# Editing an antibody against a Mesorhizobium protein

The target is a Mesorhizobium protein containing a bacterial spore germination immunoglobulin-like domain, and the sequence here may cover only one domain. Its site spans several strands and neighbouring loops.

Target: MEVTVRGTLPVGDTTENVTYFILDTAKRAIVGQVILPKAVPRSLAVSLTVKVPSTAGSLAIGTFDDGGNFQVASFLRVEIPAVDPSADRSDGAVGPSGR

Starting antibody Fv: VH: QVQLVQSGAEVKKPGSSVKVSCKASGYKFTGNAMHWVRQAPGQGLEWMGEIIIGWDYTDYNQRFKGRVTITADESTSTAYMELSSLRSEDTAVYYCARSPFSRQHYFDIWGQGTLVTVSS VL: DIVMTQTPLSLSVTPGQPASISCRSSQSLVYYGDNFNLHWYLQKPGQSPQLLIYELSKRASGVPDRFSGSGSGTDFTLKISRVEAEDVGVYYCMQIRQSPRTFGQGTKLEIK

Modelled complex:
């Protein structure tokens, strides 16, 4: 199924891409990812679709720190469509398409 | 010191399988990604797939899907790549390479490589 | 798959002279206006590959400032301002814009 990742990227301190992971919190499994730039010099609004397994449950989005702990990206949210009209439209901003 | 140490060279017959190990030291194994890249003699580099350590996640190059399995053992800080149904074309040096989990997918630490020779 | 094409495939350079290696992608690597989905690796003779340039233009730790990376869209360049004997090896570009990750076919740099 397709989900929408939406929010506003905060201003970053470096010009680099950041990988955000979508977790199925019940399964403790990564079900999707999106690579987004750090917003420099000003914040950046984002709205994109990401394909996740249809069995995915409660979803969170964030990054992993050097200790392997998941850090929720509170400036992003994952919206599961209640009335998604079609799965054939995918213009997702997934950098690596297999990720 | 951060390093990746791979298992030794192997000679295999067509149709068999090989499992290459990659032991990590000097950093936290859990939370980082491990990649596998191969290089046939006199050829370029080919990405095989990745695992994210500590989570139920693998991604394989479609070229190898069905023949490659990437696993990890957190208790020994060791990643594994298994390639099945070997052919002569699979003769190559196999590398493991680390990428930081929260950063871009660049490979900042590489193993020394493992030569796998497939001959009849 | 995104195909990465390097030119030249082989390069012979007198020490102290500049070198330039081109990498071209079959699709744009730009995403949200950023072009940071390209990395360069150097494989010295008999060694594993090593990270040289990451995110288009950032030098990896210990890489001399005579190495620089640039480009955008589909066209990328690695430059060496003054080639040294230690620079011998094969240079690879790699894209991460989409899975699978793909490398260029390599550019072999030789001295003289």
């Amino acid at each position: 199924m397709e989900v929408t990742v939406r929010g506003t990227l905060p201003v970053g301190d470096t010009t680099e891409n950041v990988t955000y992971f979508i977790l199925d919190t019940a399964k403790r499994a990564i079900v999707g990812q999106v690579i987004l730039p750090k917003a420099v010099p000003r914040s950046l609004a984002v709205s994109l679709t990401v394909k996740v397994p249809s069995t995915a449950g409660s979803l969170a989005i964030g990054t992993f720190d050097d200790g392997g702990n998941f850090q929720v990206a509170s400036f992003l949210r994952v919206e599961i469509p209640a009335v998604d009209p079609s799965a054939d439209r995918s213009d997702g901003a997934v950098g690596p398409s297999g990720r | 010191q951060v390093q990746l140490v791979q298992s030794g060279a192997e000679v295999k017959k067509p149709g068999s399988s090989v499992k290459v190990s990659c032991k990590a030291s000097g950093y936290k194994f859990t939370g980082n990604a491990m990649h596998w890249v191969r290089q046939a003699p006199g050829q370029g580099l080919e990405w095989m797939g990745e695992i994210i350590i500590g989570w139920d996640y693998t991604d394989y190059n479609q070229r190898f899907k069905g023949r490659v399995t990437i696993t990890a053992d957190e208790s020994t800080s060791t990643a594994y790549m298994e390639l099945s149904s070997l052919r002569s074309e699979d003769t190559a040096v196999y590398y493991c390479a680390r990428s930081p989990f929260s950063r871009q997918h660049y490979f900042d630490i590489w193993g020394q490589g493992t030569l796998v020779t497939v001959s009849s | 798959d995104i195909v990465m094409t390097q030119t030249p495939l082989s390069l012979s350079v007198t020490p102290g002279q500049p070198a330039s290696i081109s990498c071209r992608s079959s699709q744009s690597l730009v995403y949200y206006g950023d072009n940071f989905n390209l990395h360069w690796y150097l494989q010295k003779p008999g060694q594993s590959p090593q990270l040289l340039i990451y995110e288009l233009s950032k030098r990896a730790s210990g890489v001399p400032d005579r190495f620089s990376g640039s480009g955008s869209g589909t066209d990328f360049t690695l430059k060496i301002s003054r080639v040294e004997a230690e620079d011998v090896g094969v240079y690879y570009c790699m894209q991460i814009r989409q899975s699978p990750r793909t490398f260029g076919q390599g550019t072999k740099l030789e001295i003289k």

All structures and outcomes are computed, so read every effect on binding as a prediction, not a measurement. Binder residues are marked HC (heavy chain) or LC (light chain) and numbered sequentially along each chain. Unmarked residues are the target's.

## Round 1: HC F101K + LC I96V

The starting Fv has no reliable placement on the target. Do these CDR3 edits help?

Result: The variant is a poorer predicted binder. It also lacks a reliable placement, so contacts cannot explain why. The start remains the working design.

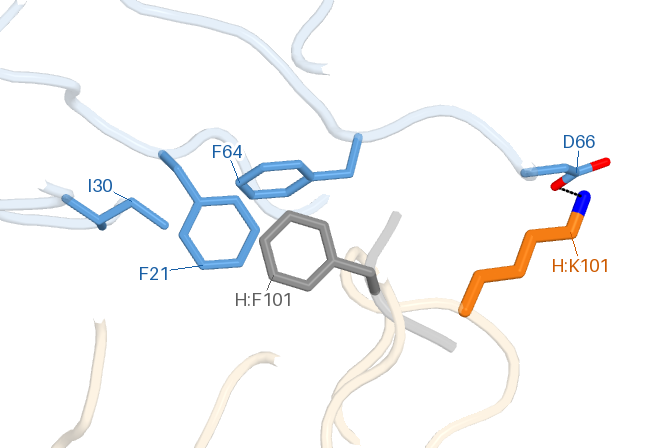
HC F101K appears with the old side chain gray, the new one orange, and target F21, I30, F64 and D66 blue. In every panel, a dashed line is a polar contact in that particular model; the text goes by what most predictions agree on, which may be fewer bonds.

## Round 2: HC I52L + LC Y31L

What do two leucines do?

Result: The modelled interface improves greatly, and both edits enter the working design. A defined pose emerges, with HC L52 in CDR-H2 against F21 and I30, and LC L31 in CDR-L1 grazing I35, L36 and L48. Leucine plausibly suits both hydrophobic patches, though neither edit earns separate credit.

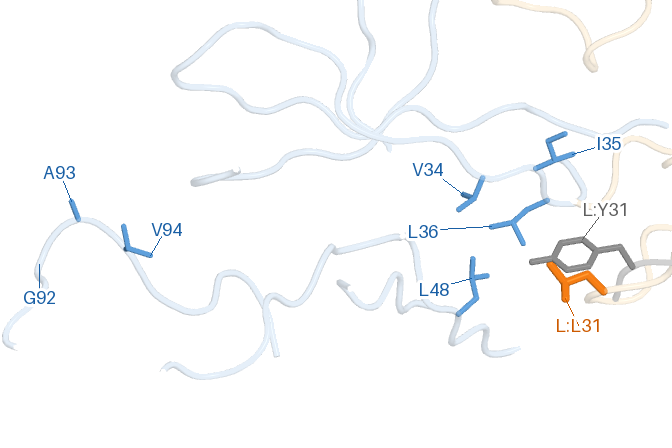
LC Y31L is shown with target I35, L36 and L48.

## Round 3: HC L52V + HC Y57W + LC R101G

What follows from resizing two CDR-H2 residues and removing a CDR-L3 side chain?

Result: The modelled interaction gets much weaker. No dependable pose remains. HC L52 against F21 and I30, or HC Y57 along I30, V31 and G32, may matter more than the faint contact of LC R101 with Q33.

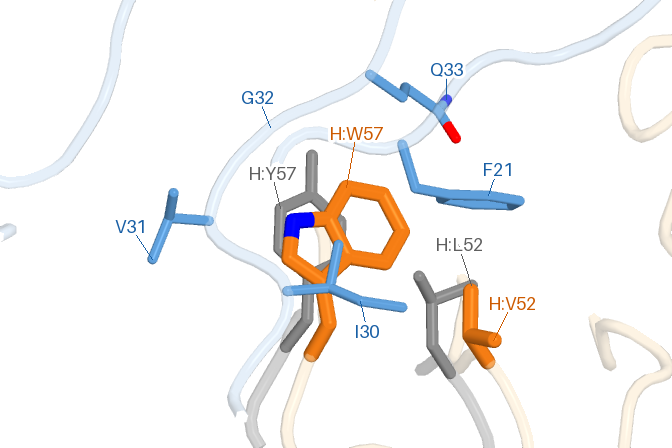
HC L52V + HC Y57W are shown with target F21 and I30 through Q33.

## Round 4: HC W55Y + HC Q104M

How do a smaller aromatic and a methionine fare?

Result: The pair is predicted to destabilize the complex greatly. HC Y55 keeps L23, I30 and F64 but loses R28 and A29. HC M104 trades a hydrogen bond to the N17 backbone for contact with V18 and I35. The pose shifts, separating LC Y32 from V46, S47 and L48.

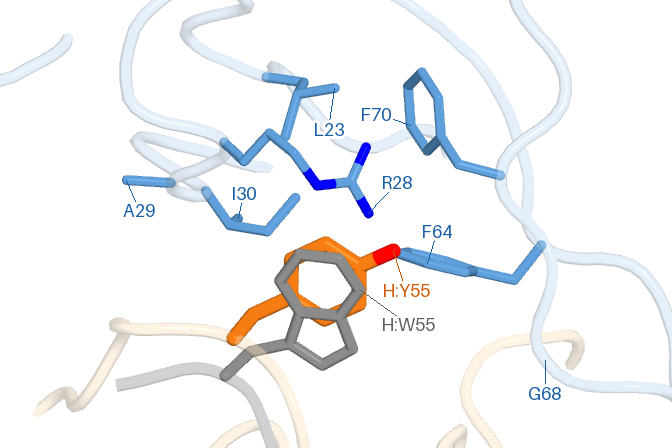
HC W55Y appears among target L23, R28, A29, I30 and F64.

## Round 5: HC F101R + LC Y32N

Can polar side chains replace two aromatics?

Result: The modelled interface deteriorates sharply, and the placement becomes uncertain. In the working design, HC F101 meets F21 and F64, while LC Y32 covers L36, P37, L44, V46 and L48. Lost hydrophobic contact is a likely cost.

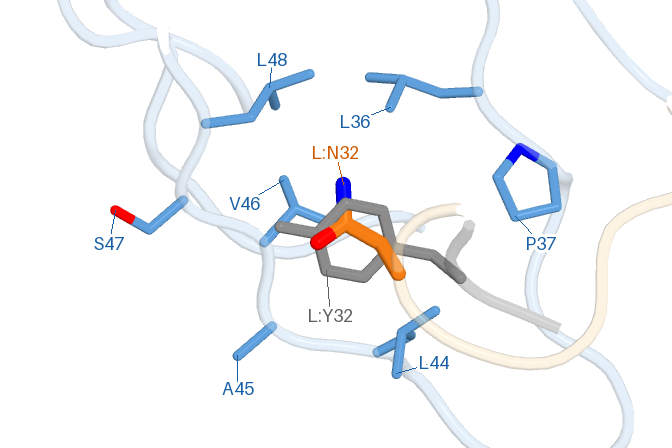
LC Y32N is shown with target L36, P37 and L44 through L48.

## Round 6: HC L52F + HC W55M + LC K58Y

What if CDR-H2 is reshaped and CDR-L2 loses a charge?

Result: This is a far poorer predicted binder, with no trustworthy pose. The edits may disturb the fit of HC L52 and HC W55 around I30, and they remove the lysine that hydrogen-bonds to the T15 backbone.

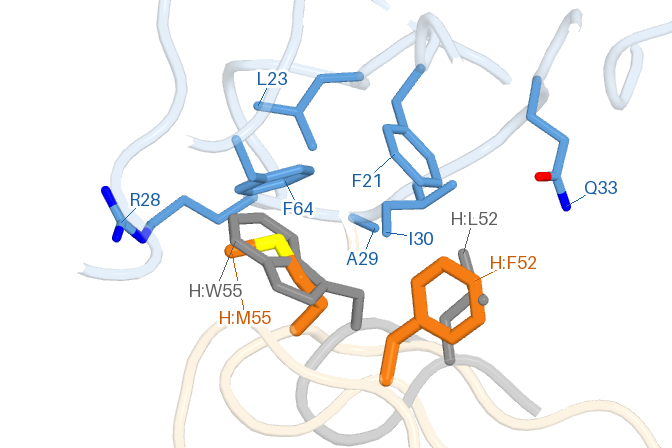
HC L52F + HC W55M appear with target F21, L23, I30 and F64.

## Round 7: LC N37W + LC K58M

Can hydrophobic residues stand in for two hydrogen-bonding ones?

Result: The modelled interaction gets weaker. LC W37 reaches I35 and L36 but gives up the bond to N17, and LC M58 loses T15. This polar stretch seems to prefer polar partners.

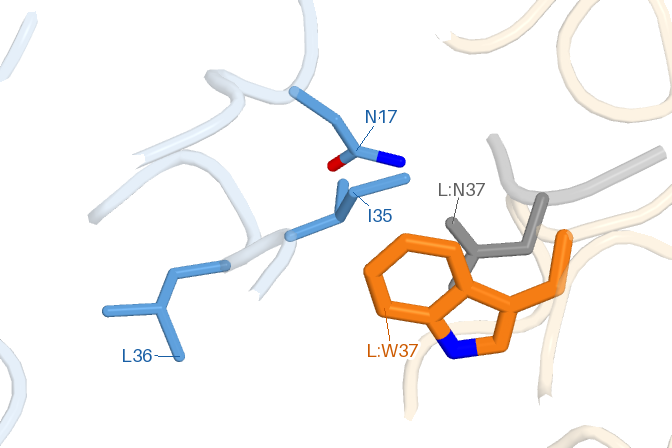
LC N37W is shown with target N17, I35 and L36.

## Round 8: HC R103L + HC Q104V

How does a more hydrophobic CDR-H3 fare?

Result: The modelled interface deteriorates. HC L103 lacks the backbone hydrogen bond that arginine makes to T19. HC V104 rests against N17 and T19, but its side chain cannot replace glutamine's bond to the N17 backbone.

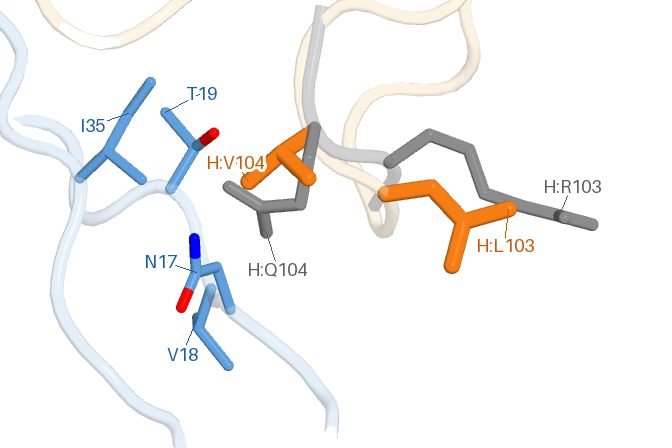
HC R103L + HC Q104V appear with target N17, V18, T19 and I35.

## Round 9: HC F101W + LC Y32M

What happens when one ring grows and another becomes a flexible chain?

Result: A much poorer predicted binder emerges. HC W101 loses F21 and F64, perhaps through excess bulk. LC M32 keeps most of tyrosine's hydrophobic partners but loses L36 and the hydrogen bond to the S47 backbone.

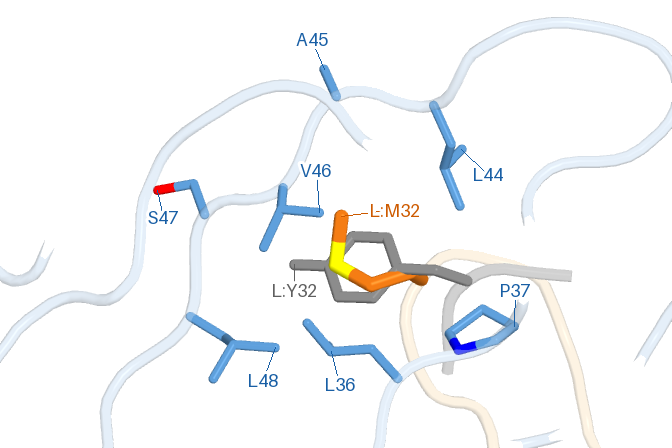
LC Y32M is shown with target L36, P37 and L44 through L48.

## Round 10: HC R103H + HC Q104N

Do shorter polar residues suit CDR-H3?

Result: The pair is predicted to stabilize the complex and joins the working design. HC H103 only brushes T19, but HC N104 keeps the N17 backbone bond, touches V18 and adds hydrogen bonds to T19. The shorter amide may fit this strand better.

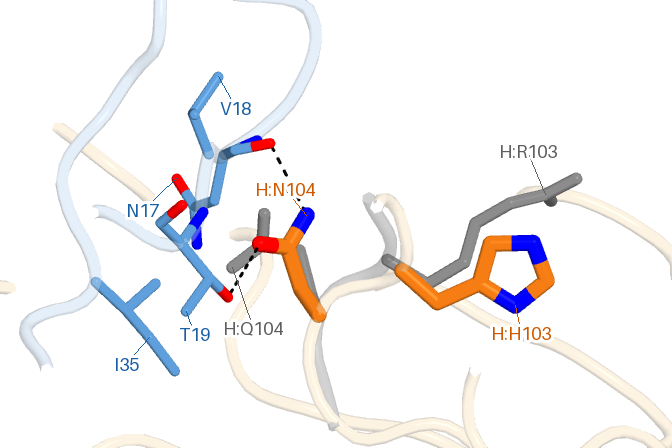
HC R103H + HC Q104N appear with target N17, V18, T19 and I35.

## Round 11: HC Y57R + HC N104D

What do two new charges do?

Result: The modelled interaction gets far weaker, leaving no reliable pose. Arginine may fail to reproduce tyrosine's fit along I30 to G32, and aspartate lacks the amide donor that asparagine offers N17 and T19.

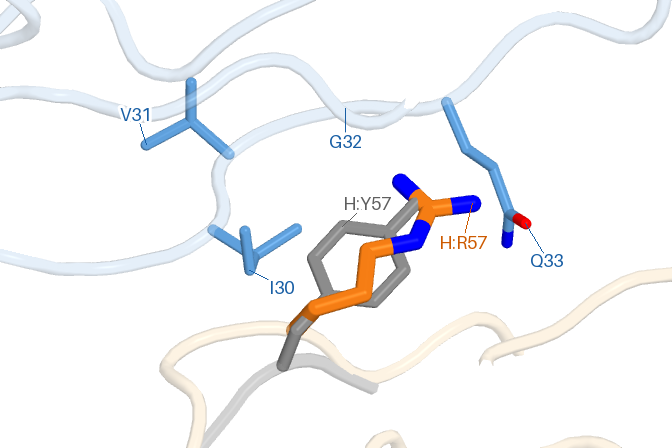
HC Y57R is laid onto the earlier pose beside target I30 through Q33.

## Round 12: LC Y32I + LC F36H

How does CDR-L1 respond to replacing two aromatics?

Result: Predicted binding is about the same, and the working design stays. LC I32 contacts P37, V46 and L48 without the S47 bond. LC H36 exchanges packing along T14 to N17 for a backbone bond to N17. A new backbone pairing between HC S102 and T19 may offset the losses.

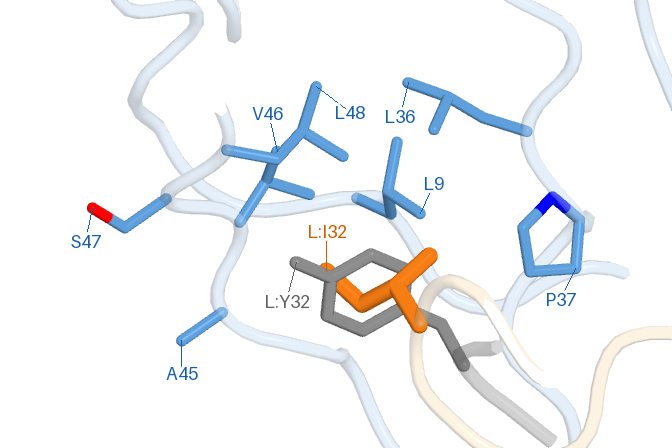
LC Y32I is shown with target P37, V46, S47 and L48.

## Round 13: HC F101Y + HC N104H

What do a hydroxyl and an imidazole bring to CDR-H3?

Result: They give a poorer predicted binder. HC Y101 keeps F64 but loses F21. HC H104 meets T19 and F21 and bonds to Q33, apparently too little to repay the lost bonds to N17 and T19.

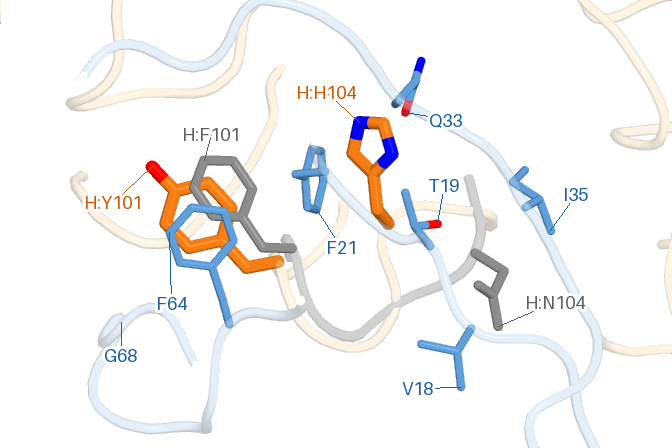
HC F101Y + HC N104H appear with target T19, F21, Q33 and F64.

## Round 14: HC H105K + LC F36S + LC E55S

What comes of a lysine and two serines?

Result: The modelled interface deteriorates greatly. HC K105 turns from Q33 and I35 to N17. LC S36 merely grazes E16, where phenylalanine spans T14 to N17, and LC S55 loses its light contact. Serine may leave this stretch too exposed.

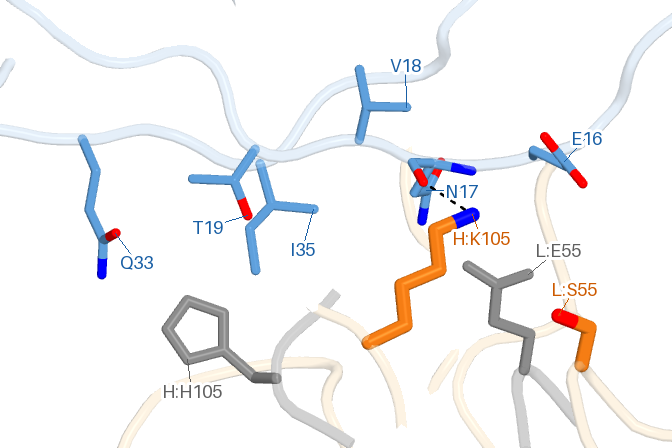
HC H105K + LC E55S appear with target E16, N17, Q33 and I35.

## Round 15: HC G31A + HC F101K + HC Y106I

How does the lysine from round 1 fare in different company?

Result: The modelled interaction gets stronger, and all three edits enter the working design. HC A31 in CDR-H1 newly brushes D66 to G68, while nearby HC K28 gains a bond to the G67 backbone. HC K101 loses F21 but keeps F64, which HC L52 now also reaches. HC position 106 makes no steady contact before or after. The new loop contacts may explain the gain, but no edit is isolated.

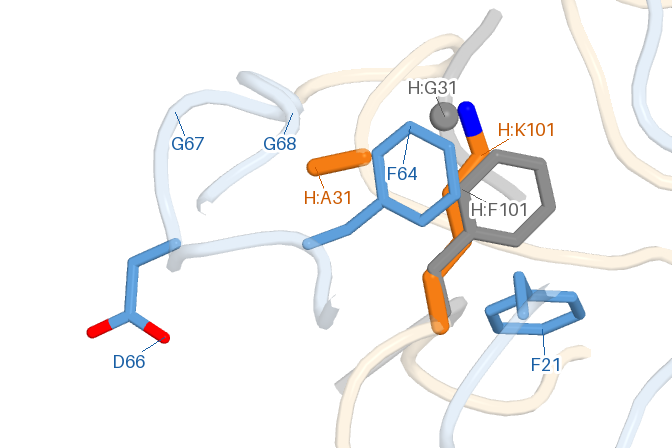
HC G31A + HC F101K appear with target F21, F64 and D66 through G68.

## Round 16: HC A31H + HC H105L

What if CDR-H1 gains a histidine and CDR-H3 loses one?

Result: The edits are predicted to destabilize the complex severely. HC H31 settles against G68, but HC K28 loses G67 and HC L52 loses F64, suggesting crowding. HC L105 still skims I35 but no longer Q33.

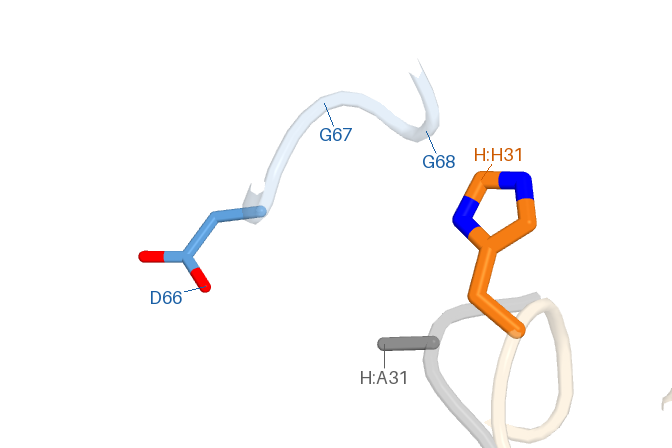
HC A31H is shown with target D66, G67 and G68.

## Round 17: HC Y57T + HC K101M + LC L31F

How do these edits across three loops combine?

Result: The modelled interaction gets much weaker. HC T57 contacts A93 instead of I30 through Q33. HC M101 adds F21, and LC F31 meets V34, L36 and D88, but these gains apparently cannot replace tyrosine's hold on the strand.

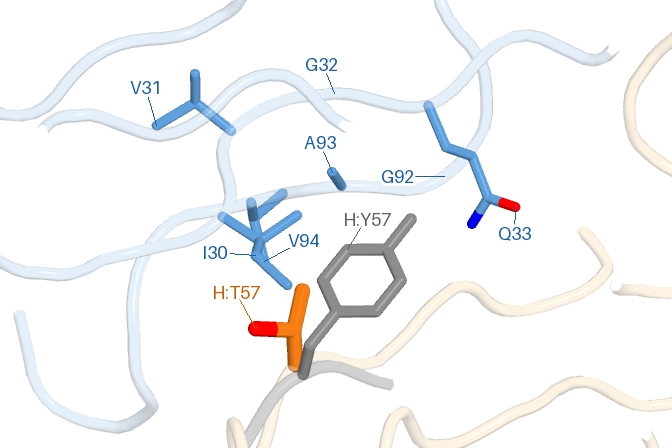
HC Y57T appears with target I30 through Q33 and G92 through V94.

## The final design

The round 15 design is the best overall and a far better predicted binder than the start. It carries HC G31A + HC I52L + HC F101K + HC R103H + HC Q104N + HC Y106I + LC Y31L.

Final sequence: VH: QVQLVQSGAEVKKPGSSVKVSCKASGYKFTANAMHWVRQAPGQGLEWMGEILIGWDYTDYNQRFKGRVTITADESTSTAYMELSSLRSEDTAVYYCARSPKSHNHIFDIWGQGTLVTVSS VL: DIVMTQTPLSLSVTPGQPASISCRSSQSLVLYGDNFNLHWYLQKPGQSPQLLIYELSKRASGVPDRFSGSGSGTDFTLKISRVEAEDVGVYYCMQIRQSPRTFGQGTKLEIK

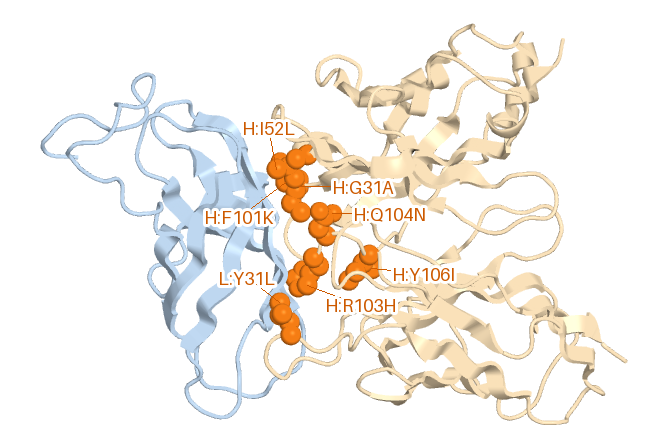
The final complex shows the target pale blue, the binder pale orange, and side chains changed from the start as orange spheres.

## What this target wants

The predictions favor hydrophobic cover around F21, L23, I30 and F64, supplied by leucine at HC 52, tryptophan at HC 55 and tyrosine at HC 57. HC 101 can meet F64 with phenylalanine or, in the final context, lysine. The patch around P37, V46 and L48 suits tyrosine at LC 32, with isoleucine tolerated in one combination.

From T14 to T19, the models favor hydrogen-bonding partners: HC S102, HC H103, HC N104, LC N37 and LC K58, with the LC F36 ring alongside. Near G67, they favor a small residue at HC 31 beside HC K28.

They disfavor resizing the CDR-H2 contacts, adding bulk at HC 31, and making the polar partners hydrophobic. Because every round combines edits, each single-position preference remains an inference.